The target is a DUF3006 domain-containing protein from Nanoarchaeota.

Target sequence: MYESFDYIKEGIIYGKIKNIMKDKVIIEISGKEYAFDKPVDINKLNLGDYVRFYMKNNNIIYIEKISQNLYENIKKILESLNE

Starting minibinder sequence: SLKRLLKKILKLKEEINSAKAKRPMTAAEVRKAMKEIGKEVEKLKADPANAEIDRLYREWVQAFEDAGGNPNDTNFNMAYDRLEWAVIQQMIRQ

A model of the two together, with the target as the first chain:
């Protein structure tokens, strides 16, 4: 069973698509896998894609593919804010 | 700097969205924090490369007022996302 992502109530999250199932999409976020109901625009995405998505009440409101290079740069920027 | 701006944006977002807040932020407290963010935006707008950040900051403030100061308003939170993304994109371009 996959965990529900409840770290924040609403906002932008970055991750990697790990699996696309009949009713769910599995996204890796910070090394853990979480399940979300499939959003309407999931058909544009593939297994292994890096994504940014806007979440509200555990639902993906919109999701879009980003490049691996962009994902890694965002990760570096966000990590730098803790120093 | 863009880093300081992003840090303030994300910190306010966390404070607004805290699941365990015993006393949620008032509209006045949010406006005060938004003004502090505006000071960082003013420092940046001298560079025309940051014009989109200035525009999105003003739209974000307007969206909060259009929501009657309700920080749970969807349009406000989407404007928040657009501003946050623009700052991140600009940091990557540098």
């Amino acid at each position: 069973m996959y965990e529900s992502f409840d770290y924040i109530k609403e906002g932008i999250i970055y991750g990697k698509i790990k699996n696309i199932m009949k009713d769910k999409v599995i996204i890796e976020i910070s090394g853990k896998e979480y399940a979300f109901d499939k959003p309407v625009d999931i058909n544009k995405l593939n297994l292994g894609d890096y994504v940014r998505f806007y979440m509200k009440n555990n639902n993906i409101i919109y999701i879009e593919k980003i490049s691996q290079n962009l994902y890694e740069n965002i990760k570096k920027i966000l990590e730098s804010l803790n120093e | 700097s863009l880093k300081r701006l992003l840090k303030k944006i994300l910190k306010l977002k966390e404070e607004i969205n805290s699941a365990k807040a015993k006393r949620p932020m008032t509209a006045a407290e949010v406006r005060k924090a938004m003004k502090e963010i505006g000071k960082e935006v003013e420092k940046l707008k001298a560079d025309p490369a940051n014009a989109e950040i200035d525009r999105l900051y003003r739209e974000w403030v307007q969206a909060f007022e259009d929501a009657g100061g309700n920080p749970n308003d969807t349009n406000f939170n989407m404007a928040y996302d657009r501003l946050e993304w623009a700052v991140i994109q600009q940091m990557i371009r540098q």

All structures and binding outcomes here come from computational predictions, not measurements.

Round 1 combines Lys7Asn in the binder's helix 1 with Met78Tyr and Met91Tyr in helix 4. Lys7 grazes target Leu81 and Glu83, Met78 brushes target Tyr54, and Met91 rests against target Ile77. By the model, the variant is less likely to bind than the starting design, which remains the baseline, meaning the best design so far. The variant cannot be placed reliably on the target, and no single substitution can be blamed.

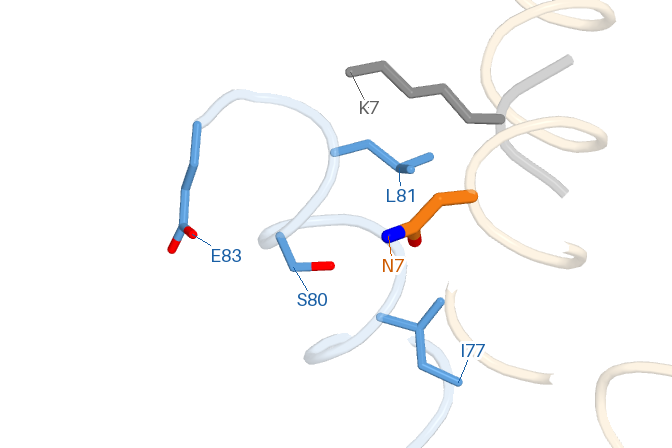
Lys7Asn is shown with the old side chain in gray, the new one in orange, and target Ile77, Ser80, Leu81 and Glu83 in blue. Throughout, dashed lines are the polar contacts of just the one model drawn; the text follows the consensus of the predictions, so the two can differ.

Round 2 makes Met91His alone, changing the residue that lies against target Ile77. The model finds binding less likely and gives no dependable bound arrangement. A polar ring probably suits isoleucine less well than a flexible, nonpolar methionine does.

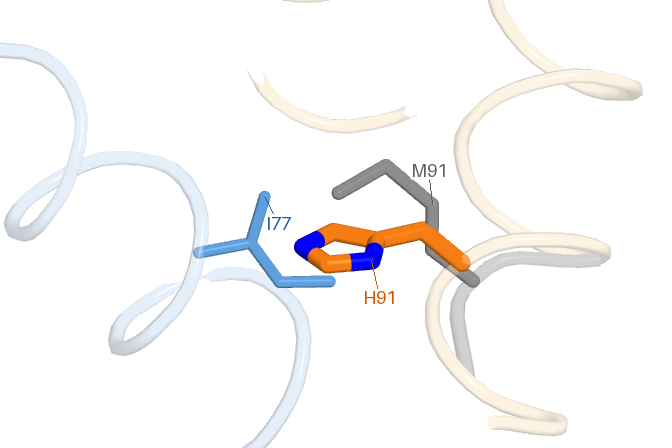
Met91His is shown with target Ile77.

In round 3, Ile92Gln alters the next residue of helix 4, which contacts target Asn73 and Ile77. This design is also predicted to be less likely to bind. Its placement is uncertain, but the result suggests that the surface around target Ile77 prefers hydrocarbon to an amide, which is costly to remove from water.

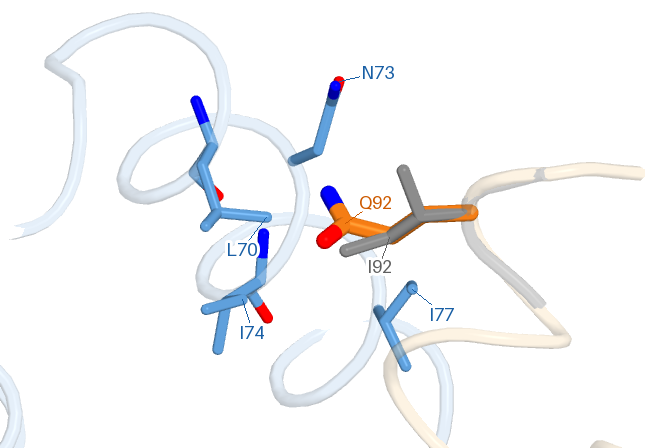
Ile92Gln is overlaid on the earlier design's pose, beside target Leu70, Asn73, Ile74 and Ile77.

Round 4 brings Gln89Leu to helix 4, where the glutamine just reaches target Leu70. Binding becomes more likely in the model, and Leu89 enters the baseline. The contact with Leu70 remains light. Leucine may be a better neighbor for that nonpolar residue or may steady the helix, but the contacts alone do not explain the gain.

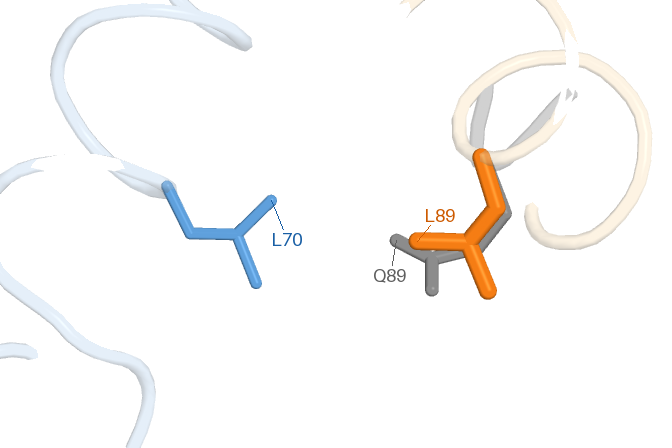
Gln89Leu is shown with target Leu70.

Round 5 groups Asn77Ile, Trp85Leu and Met91Ile, all in helix 4. Asn77 meets target Glu10, Trp85 nestles among target Tyr14, Arg52, Leu70 and Ile74, and Met91 touches target Ile77. The model rates the combination less likely to bind, so it is dropped. No trustworthy complex emerges. Losing the broad tryptophan ring is a plausible cause, though the other substitutions could contribute.

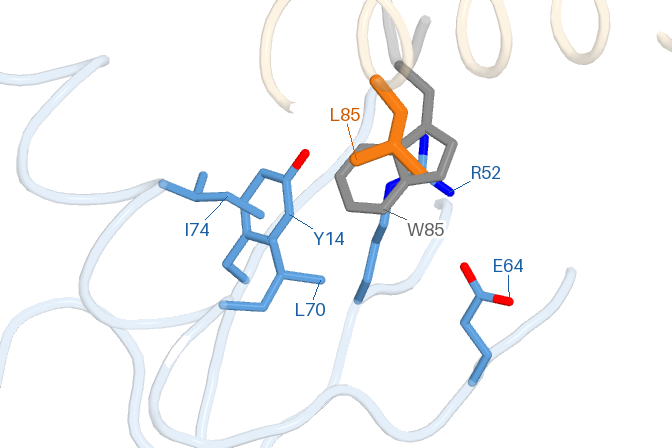
Trp85Leu appears among target Tyr14, Arg52, Glu64, Leu70 and Ile74.

Round 6 tests Asp81Ser in helix 4. The aspartate lies against target Ile12, forms a salt bridge with target Arg52 and hydrogen-bonds to target Tyr62. By the model, the serine version is more likely to bind, and it becomes the baseline. Ser81 gives up both polar interactions and sits against target Ile12 and Tyr54. A small neutral residue may fit this partly nonpolar spot better, since a salt bridge does not always repay the cost of burying a charge.

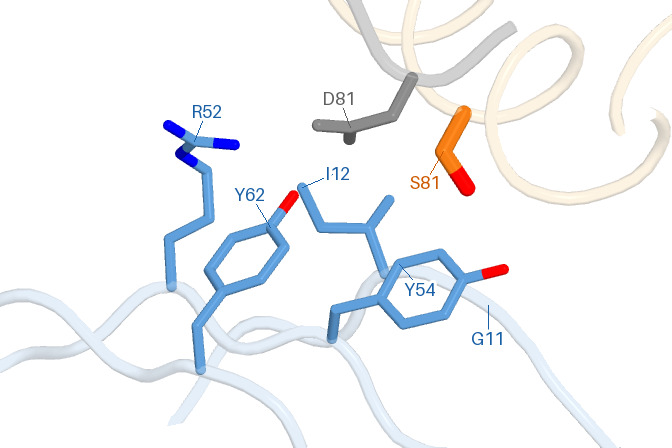
Asp81Ser is shown with target Gly11, Ile12, Arg52, Tyr54 and Tyr62.

Round 7 puts Ala19Lys in a binder loop, where alanine skims target Asp6, Tyr7 and Lys9. The predicted likelihood of binding is about the same, so alanine stays. Lys19 lies along target Asp6, Ile8 and Lys9 and makes a backbone-to-backbone hydrogen bond with target Tyr7, while binder Asn72 gains a hydrogen bond to Lys9. The cost of ordering a flexible side chain may offset these additions.

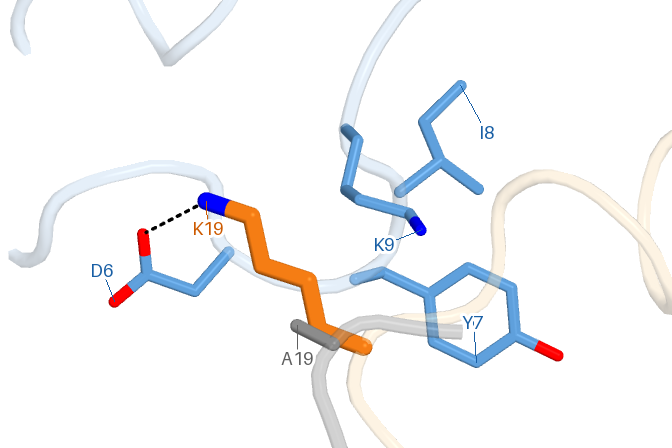
Ala19Lys is shown with target Asp6, Tyr7, Ile8 and Lys9.

Round 8 combines Asn17Leu in helix 1 with Asn77Leu and Glu84Leu in helix 4. Asn17 hydrogen-bonds to the target backbone at Lys9 and Glu10, Asn77 contacts that same Glu10, and Glu84 brushes target Ile12 and Tyr14. The model makes this variant far less likely to bind and cannot settle on its position. Leucine side chains form no hydrogen bonds and may suit this region poorly, though the individual effects cannot be separated.

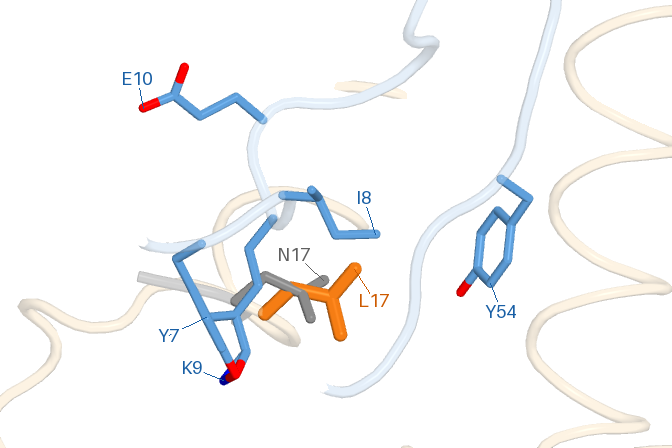
Asn17Leu appears beside target Tyr7, Ile8, Lys9, Glu10 and Tyr54.

In round 9, Leu6Pro replaces a helix 1 residue that leans on target Leu81. Binding is less likely, according to the model. Pro6 still meets Leu81, and binder Met91 now reaches it too, but binder Lys3 loses its packing and hydrogen bond with target Ser80. Proline lacks a backbone amide hydrogen and may distort the start of the helix.

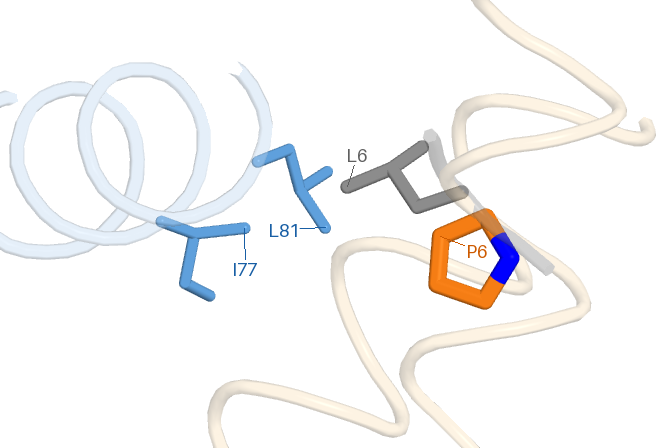
Leu6Pro is shown with target Ile77 and Leu81.

Round 10 tries Leu6Val at the same contact with target Leu81. The model again judges the variant less likely to bind than the baseline. Valine keeps the contact, so the cause is not evident. Its shorter, beta-branched side chain may fit less snugly or support the helix less well.

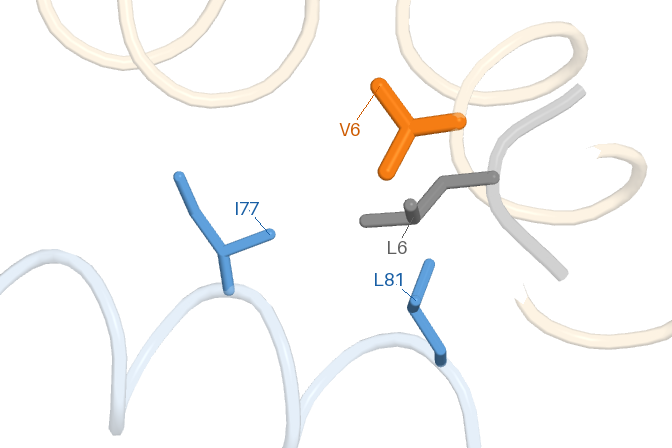
Leu6Val is shown with target Ile77 and Leu81.

Round 11 returns to the loop with Ala19Glu, replacing the alanine that lightly touches target Asp6, Tyr7 and Lys9. By the model, this design is about as likely to bind, and it is not kept. Glu19 makes the same contacts that Lys19 did. Binder Lys20 also gains a salt bridge to target Asp6, and binder Glu84 a hydrogen bond to target Tyr14. Opposite charges behave alike, suggesting that charge matters little at position 19.

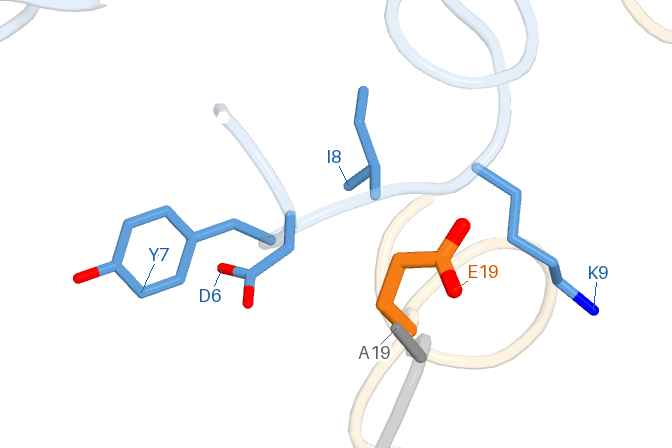
Ala19Glu is shown with target Asp6, Tyr7, Ile8 and Lys9.

Round 12 makes Asn17Gln in helix 1. The asparagine pairs its backbone with that of target Lys9 and also hydrogen-bonds to the backbone of target Glu10. The model favors the variant as more likely to bind, and Gln17 joins the baseline. Its side chain bonds to the backbone of both target residues. The extra methylene probably helps the amide reach these partners.

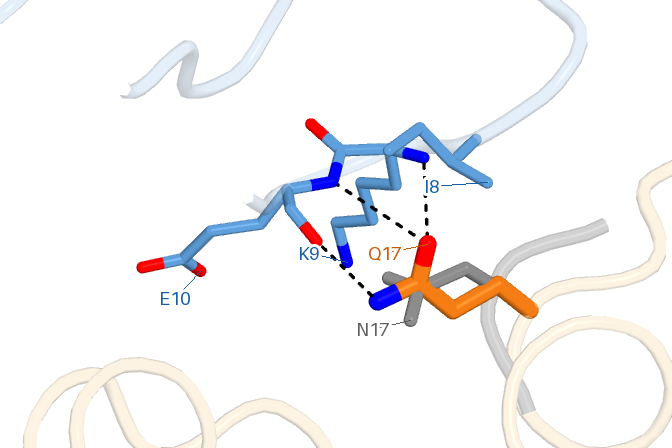
Asn17Gln appears beside target Ile8, Lys9 and Glu10.

Round 13 isolates Glu84Leu, at the helix 4 position that grazes target Ile12 and Tyr14. Binding is predicted to be less likely. Leu84 retains only a faint contact with Ile12, although binder Lys7 now presses against target Leu81 and binder Lys13 hydrogen-bonds to the backbone of target Glu10. Glutamate may better suit a site near the hydroxyl of target Tyr14, but such light contacts offer little explanation.

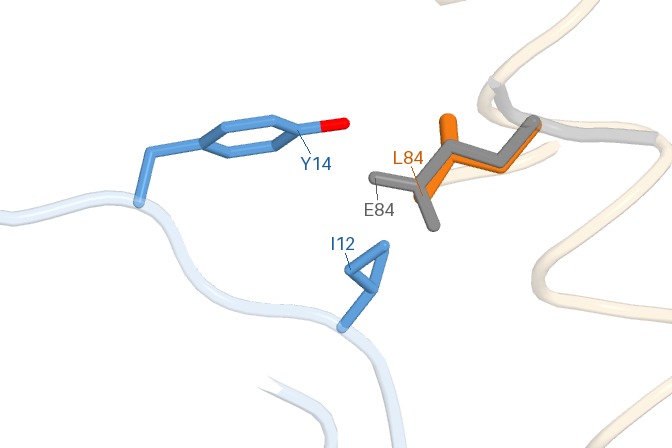
Glu84Leu is shown with target Ile12 and Tyr14.

In round 14, Leu6Arg changes the helix 1 partner of target Leu81. The variant is far less likely to bind, by the model, and has no reliable placement. A charged group probably fits badly against this nonpolar patch. Together with the proline and valine results, this points to a need for both leucine's shape and its hydrophobicity.

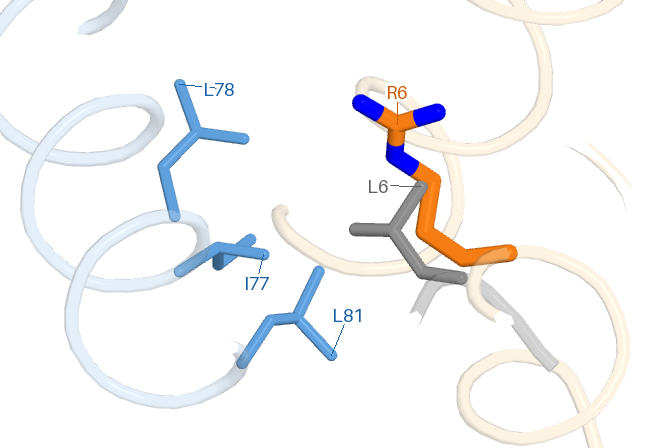
Leu6Arg appears beside target Ile77, Leu78 and Leu81.

Round 15 tests Lys3Arg in helix 1. The lysine lies against target Ser80 and Leu81 and hydrogen-bonds to the Ser80 backbone. The modelled chance of binding hardly moves, and lysine stays. Arg3 only skims those residues and lacks the hydrogen bond, which suggests that this bond is dispensable and that its loss alone does not explain the Leu6Pro result.

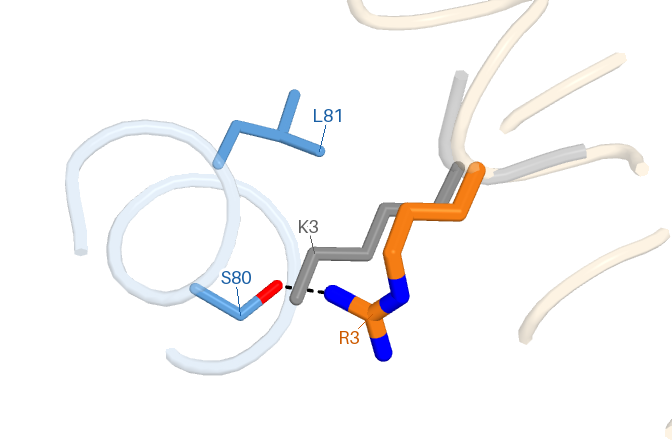
Lys3Arg is shown with target Ser80 and Leu81.

Round 16 makes Lys7Ala, shortening a helix 1 side chain that just reaches target Leu81. The model sees binding as about equally likely, leaving the baseline unchanged. Alanine keeps the same marginal contact, so the lysine's length and charge seem to add little.

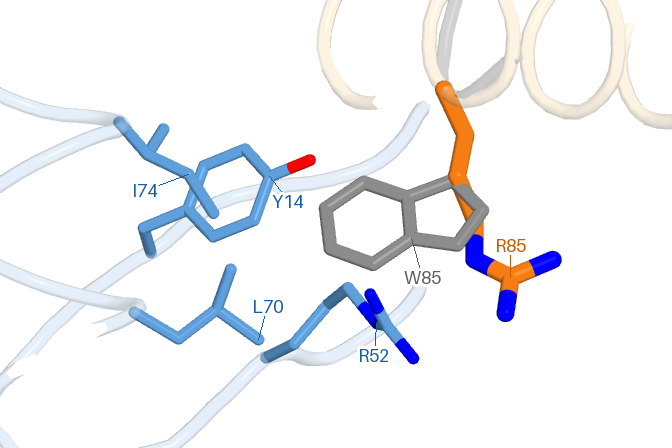
Lys7Ala is shown with target Leu81 and Glu83.

Round 17 introduces Met91Leu where helix 4 meets target Ile77. The variant is about as likely to bind, by the model, and methionine is retained. Leu91 preserves the Ile77 contact. Binder Lys7 gains a hydrogen bond to the backbone of target Leu81, while binder Lys3 lets go of target Ser80. Given the histidine result, a nonpolar side chain of about methionine's size appears to be what counts.

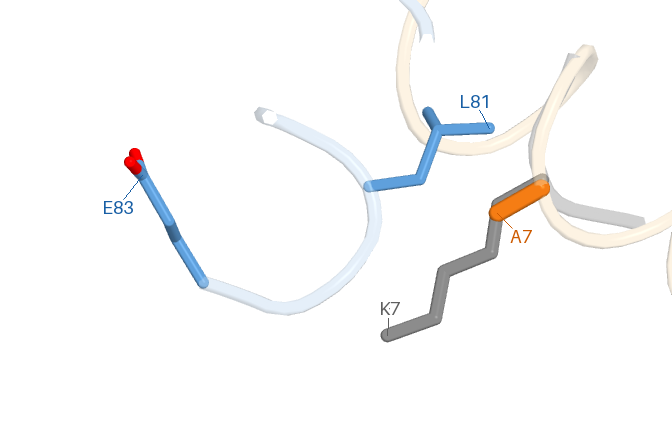
Met91Leu is shown with target Ile77.

Round 18 combines Ala19Lys in the loop with Tyr80Gly and Ile92Val in helix 4.

I miscounted the rounds above; the figure order is corrected here.

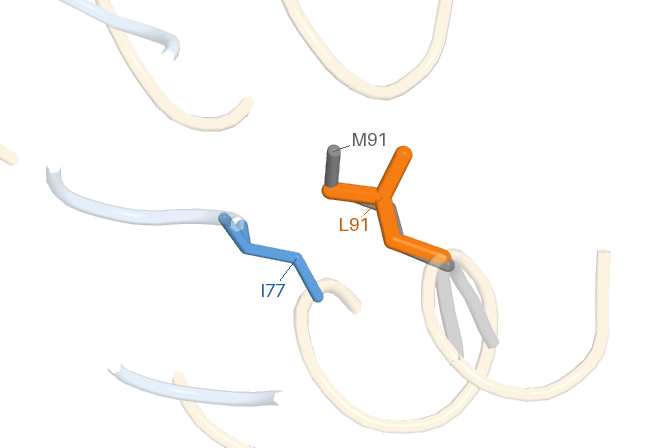

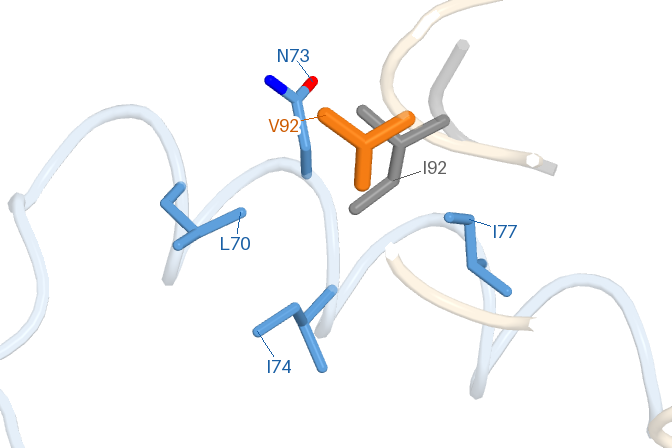

SLKRLLKKILKLKEEIQSKKAKRPMTAAEVRKAMKEIGKEVEKLKADPANAEIDRLYREWVQAFEDAGGNPNDTNFNMAGSRLEWAVILQMVRQ

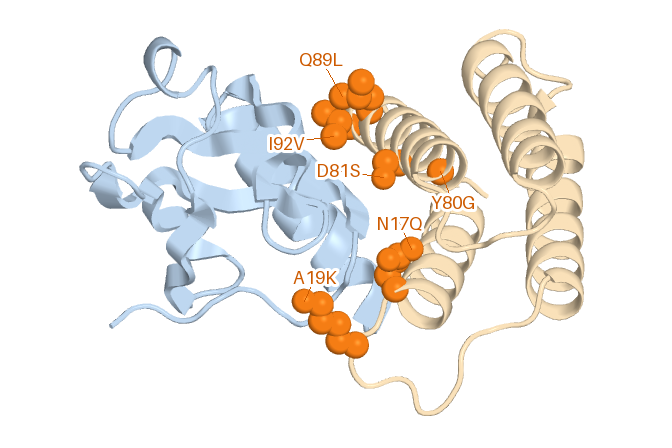